Researcher: The target is a DUF2732 family protein from Hyphomicrobiales: MSGQVIAFPAAHLRAQIVDAARMLSETHGEAANTAYRTLMRTMADRLIAMGLSQGEMRQQILEFQGAVQLEMMAQCEREQA

The starting nanobody, numbered sequentially along its chain, is: QVQLQESGGGLVQAGGSLRLSCAKSGRTDGIASMGWFRQAPGKEREFVAAIILLVGFTNYADSVKGRFTILRDKGMNTAYLQMNSLEPEDTAVYYCAATEFLYFAPGDEDFWGQGTQVTVSS

Modeller: Every structure and outcome here is a computed prediction, with no laboratory measurement behind it.

Researcher: In the binder's CDR3, F101 lies against target I61 and Q65, and L102 against L24, Y36, Q65, V68 and Q69. Is F101->V with L102->G predicted to be deleterious to binding?

Modeller: Yes, severely. No reliable complex emerges. Both replacements remove hydrophobic surface from the target's helices, though their effects cannot be separated.

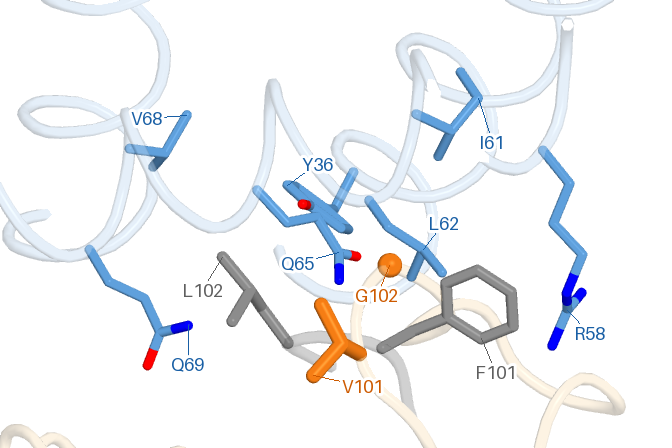
F101->V and L102->G on the parent's pose near target Y36, I61 and Q65, with old side chains gray, new ones orange and target residues blue. Dashes in these pictures mark polar contacts in a single prediction; only those that persist from model to model count as bonds in the text.

Researcher: The next variant pairs L102->W with V55->Q in CDR2, where valine touches target Q69 and M73. Does predicted binding retain, exceed or fall short of the parent sequence's level?

Modeller: It falls far short, with no dependable pose. Tryptophan may crowd the leucine site, and polar glutamine may suit the methionine poorly. Either could be responsible.

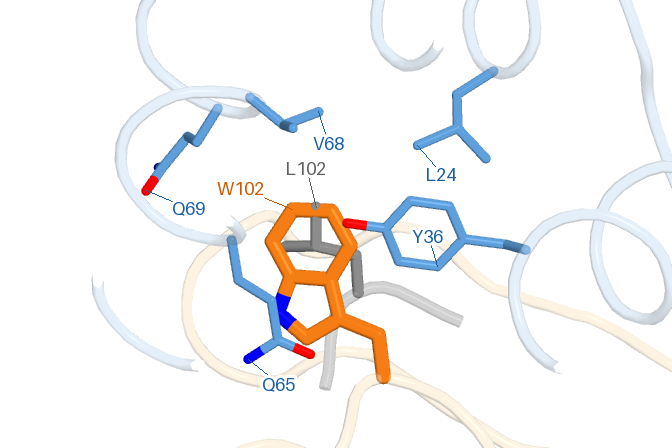
L102->W among target L24, Y36, Q65, V68 and Q69.

Researcher: Binder N59, in CDR2, touches target H28 and hydrogen-bonds to the backbone of G29. Is N59->S with F101->I modelled as a poorer binder?

Modeller: Yes, much poorer, and its placement is uncertain. Serine may not reach that loop, while isoleucine lacks the broad face of phenylalanine. Neither is tested alone.

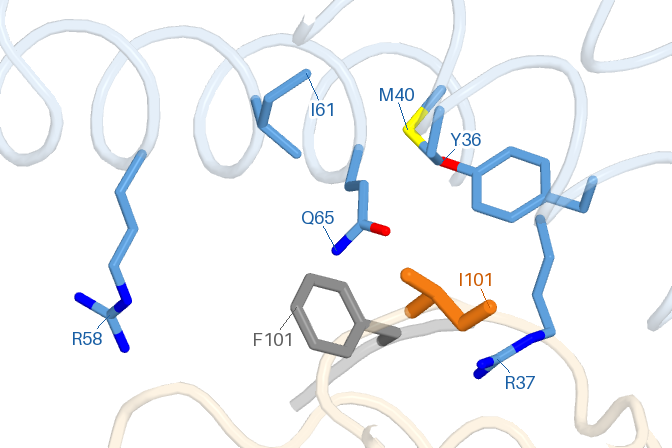
F101->I near target Y36, I61 and Q65.

Researcher: L54 in CDR2 only grazes target Q69. Does L54->F leave predicted affinity intact?

Modeller: Yes, it is about the same. The ring reaches target M73, but binder F57 loses S25 and L102 loses L24, so gains and losses may cancel. The parent sequence stays.

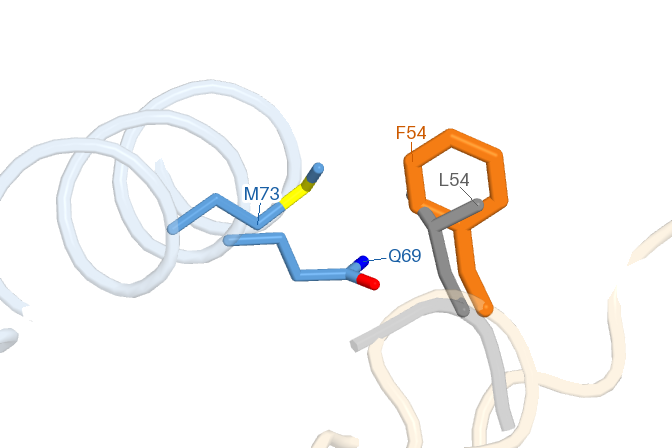
L54->F beside target Q69 and M73.

Researcher: Is N59->R, replacing the asparagine at target H28 and G29, expected to be deleterious?

Modeller: Yes. Arginine lies against target G29, A32 and N33, without the hydrogen bond to G29. Binder Y60 loses its backbone bond to G29 too. Residues 54 and 55 gain contacts, but apparently not enough to offset the loosened loop.

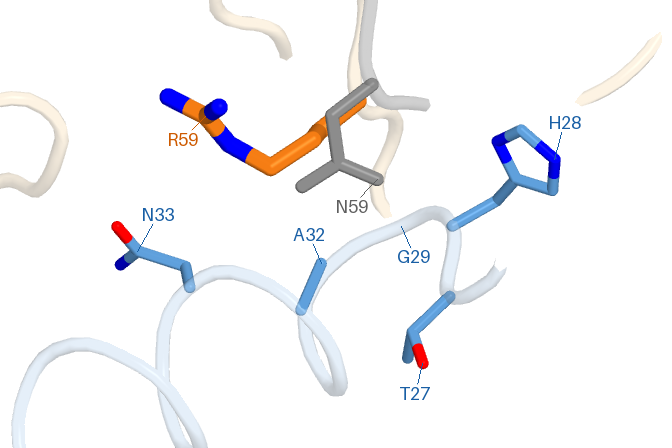
N59->R near target H28, G29, A32 and N33.

Researcher: I52 in CDR2 rests on target Q69 and M72. Where does I52->V stand against the parent sequence?

Modeller: Its predicted binding falls far short, with no trustworthy pose. Valine is just one carbon smaller, which suggests that isoleucine's full reach matters here.

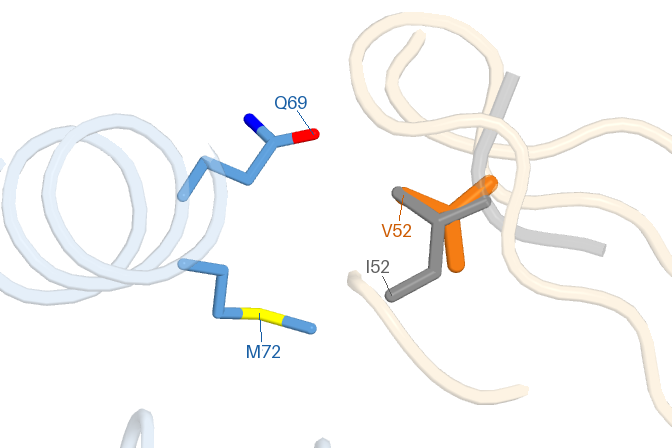
I52->V beside target Q69 and M72.

Researcher: L102->V changes only the leucine nestled among target L24, Y36, V68 and their neighbours. Is this a poorer binder in the prediction?

Modeller: Yes, far poorer, and no convincing complex forms. Valine is shorter and branches next to the backbone, so it probably cannot fill the same space. Being hydrophobic seems insufficient.

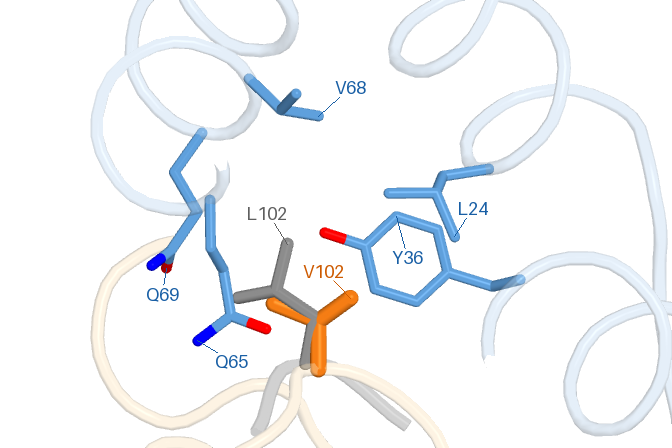
L102->V among target L24, Y36, Q65, V68 and Q69.

Researcher: A105 in CDR3 touches target R37. Does A105->E leave modelled affinity intact?

Modeller: Yes, essentially unchanged. Glutamate keeps R37 and adds a salt bridge to target R41. The cost of ordering a flexible side chain and shedding its water may cancel that attraction. It is not carried forward.

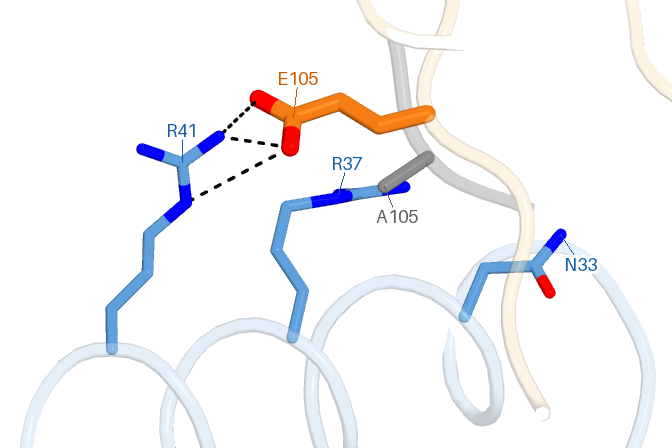
A105->E near target R37 and R41.

Researcher: L54->Y alters the residue skimming target Q69, and F101->N the ring on I61 and Q65. Is the pair predicted to be deleterious?

Modeller: Yes, strongly, leaving no reliable pose. Since position 54 tolerates phenylalanine, I suspect the loss of the ring at 101, but that is not isolated.

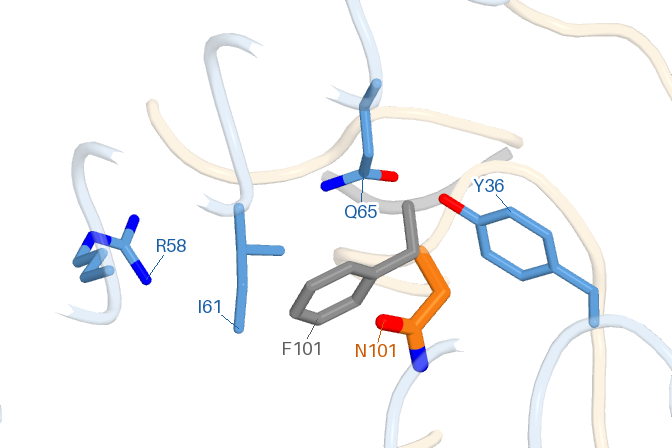
F101->N near target Y36, I61 and Q65.

Researcher: L102->F puts a ring where leucine meets target L24, Y36, Q65, V68 and Q69. Does it match the parent sequence?

Modeller: It falls short in predicted binding. All five contacts and the backbone hydrogen bond to Q65 survive, but binder I52 loses M72, N59 loses H28, and Y60 loses its bond to G29. The ring may fit only by shifting the binder.

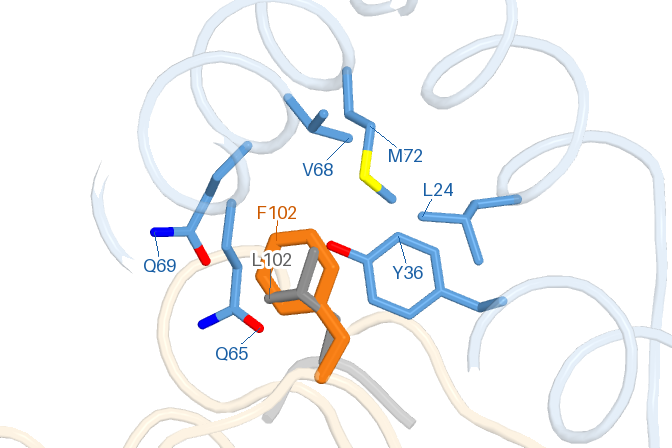
L102->F among target L24, Y36, Q65, V68 and Q69.

Researcher: N59->L swaps the amide bonded to target G29 for a similarly sized hydrocarbon. Is the variant expected to bind more poorly?

Modeller: Yes, far more poorly, with no credible placement. Leucine's side chain cannot hydrogen-bond, so this loop probably needs asparagine's polarity as well as its size.

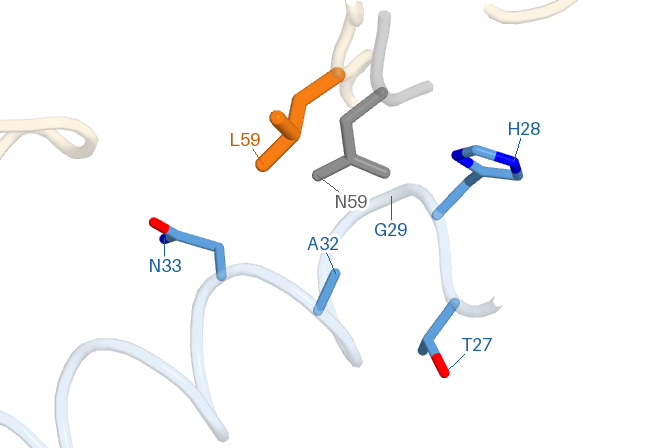
N59->L near target H28, G29 and N33.

Researcher: Does A105->D, at the alanine touching target R37, leave predicted affinity intact?

Modeller: It actually increases, and this becomes the parent sequence. Aspartate keeps R37 and forms a salt bridge with R41, as glutamate does. Its shorter chain may make that pairing at less cost in flexibility.

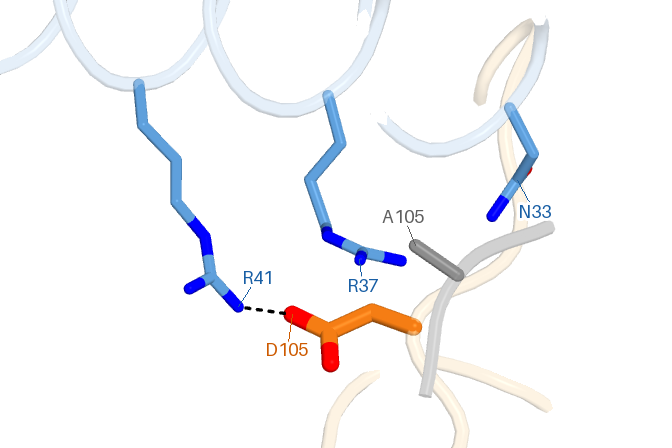
A105->D near target R37 and R41.

Researcher: In this parent sequence, Y103 of CDR3 lies on target Y36, R37 and M40, while L102 keeps its site by L24 and V68. Is L102->D with Y103->L deleterious in the model?

Modeller: Yes, severely, and no dependable complex emerges. Burying a charge among hydrophobic residues is usually costly, though losing the tyrosine may contribute too.

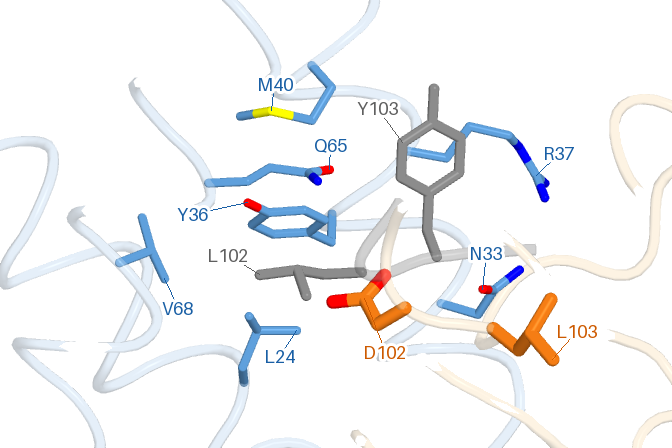
L102->D and Y103->L on the parent's pose near target L24, Y36, R37 and M40.

Researcher: With N59->K, again replacing the partner of target H28 and G29, does predicted binding hold, rise or fall?

Modeller: It falls far short. Lysine only brushes target L24, G29, A32 and N33, and the hydrogen bond is gone. Like arginine, it seems too long to stand in for asparagine.

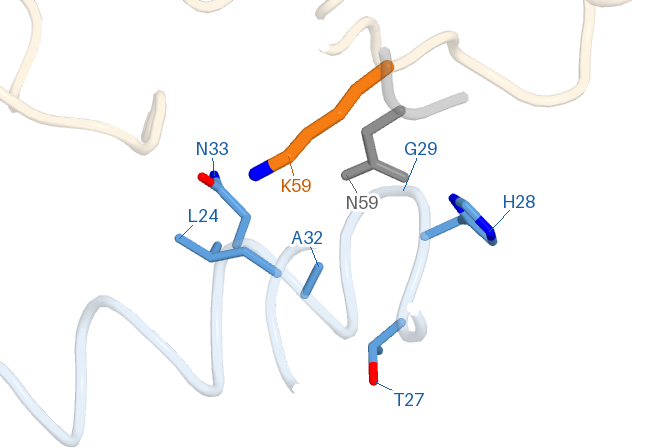
N59->K near target L24, G29, A32 and N33.

Researcher: L54 now rests on target Q69, and V55 on Q69 and M73. Is L54->I with V55->I modelled as a poorer binder?

Modeller: No, as a better one, and both replacements enter the parent sequence. I55 adds target M72, while I54 hardly reaches Q69 and binder F57 loses S25. Fuller coverage of the methionines is a plausible reason, but neither replacement can be credited alone.

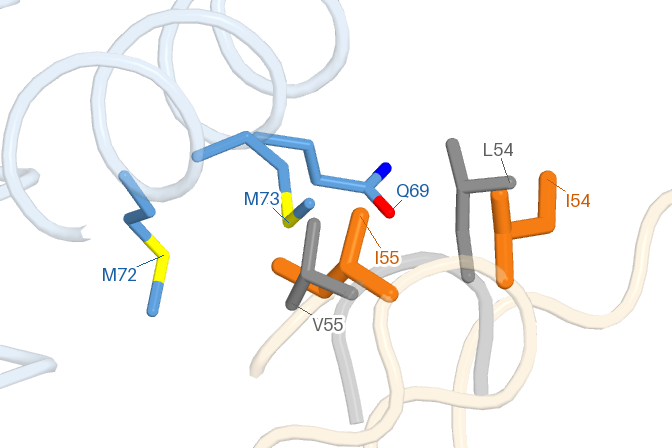
L54->I and V55->I beside target Q69, M72 and M73.

Researcher: D105 touches target R37 and pairs with R41. Does D105->E leave computed affinity intact?

Modeller: No, it drops. Both interactions remain, so the contacts do not explain it. The result does agree with the earlier preference for the shorter acid.

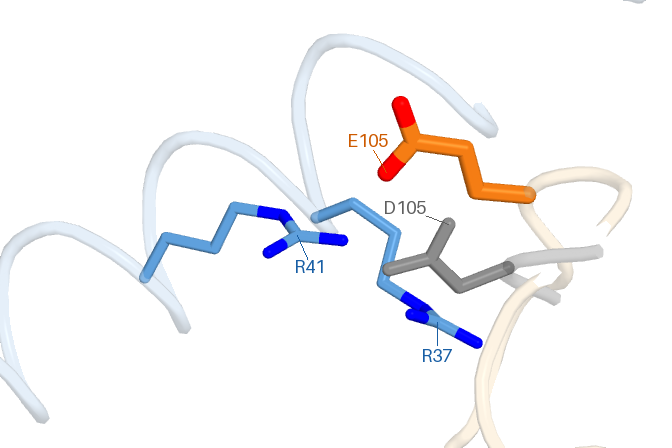
D105->E near target R37 and R41.

Researcher: Is Y103->I, removing the ring from target Y36, R37 and M40, predicted to be deleterious?

Modeller: Yes. Isoleucine touches N33 and Y36 but misses R37 and M40, and binder F104 loses a backbone hydrogen bond to N33. Binder N59 gains a bond to N33 and D105 a salt bridge to R37, yet these apparently cannot replace the ring's coverage.

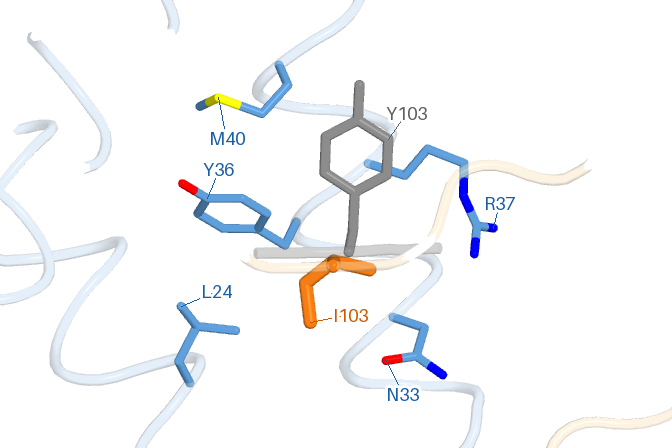
Y103->I near target N33, Y36, R37 and M40.

Researcher: L102 still meets target L24, Y36, Q65, V68 and Q69. How does L102->F compare with the present parent sequence?

Modeller: Predicted binding falls far short. The ring misses V68, binder I52 loses Q69, and framework F47 loses G29 and E30, despite gains at I54 and Y103. Again the extra bulk seems to disturb distant contacts.

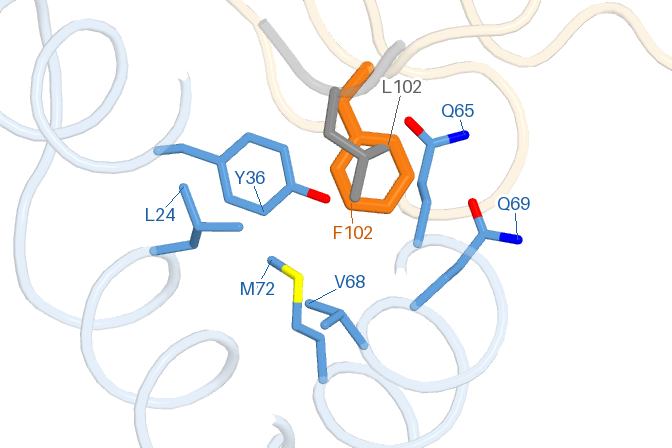
L102->F among target L24, Y36, Q65, V68 and Q69.

Researcher: Which design is best overall?

Modeller: The one carrying L54->I, V55->I and A105->D. It is predicted to bind far better than the start, although confidence in its interface is only moderate.

Its sequence is: QVQLQESGGGLVQAGGSLRLSCAKSGRTDGIASMGWFRQAPGKEREFVAAIILIIGFTNYADSVKGRFTILRDKGMNTAYLQMNSLEPEDTAVYYCAATEFLYFDPGDEDFWGQGTQVTVSS

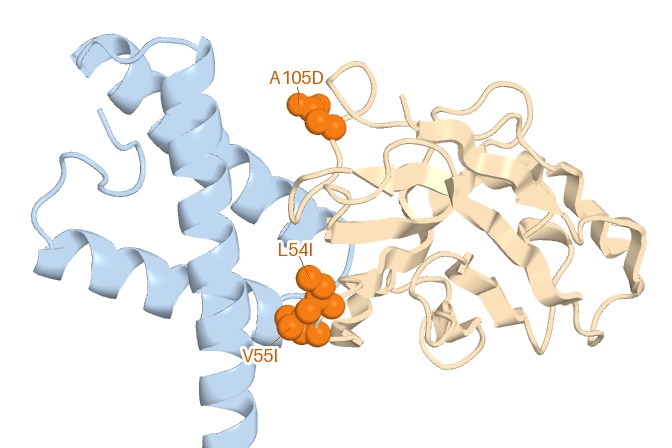
The final complex, with the target pale blue, the binder pale orange and the changed side chains as orange spheres.

Researcher: What does this target want from a binder?

Modeller: The predictions favor a closely fitted CDR3, with leucine at 102 among target L24, Y36 and V68, and tyrosine at 103 across Y36, R37 and M40. Phenylalanine at 101 covers I61, L62 and Q65, though it is only ever replaced alongside another residue. Acids meet the target's arginines: aspartate is preferred at 105 for R41, and E100 and E109, both untested, pair with R58.

In CDR2, they favor isoleucine at 52 and the isoleucine pair at 54 and 55, along the target's Q69, M72 and M73. Asparagine at 59 and the backbone of Y60 hold the loop at G29.

They argue against resizing L102, shortening I52, removing the ring at 103, or putting long basic or nonpolar side chains at 59. A new contact also deserves caution when it costs established ones elsewhere.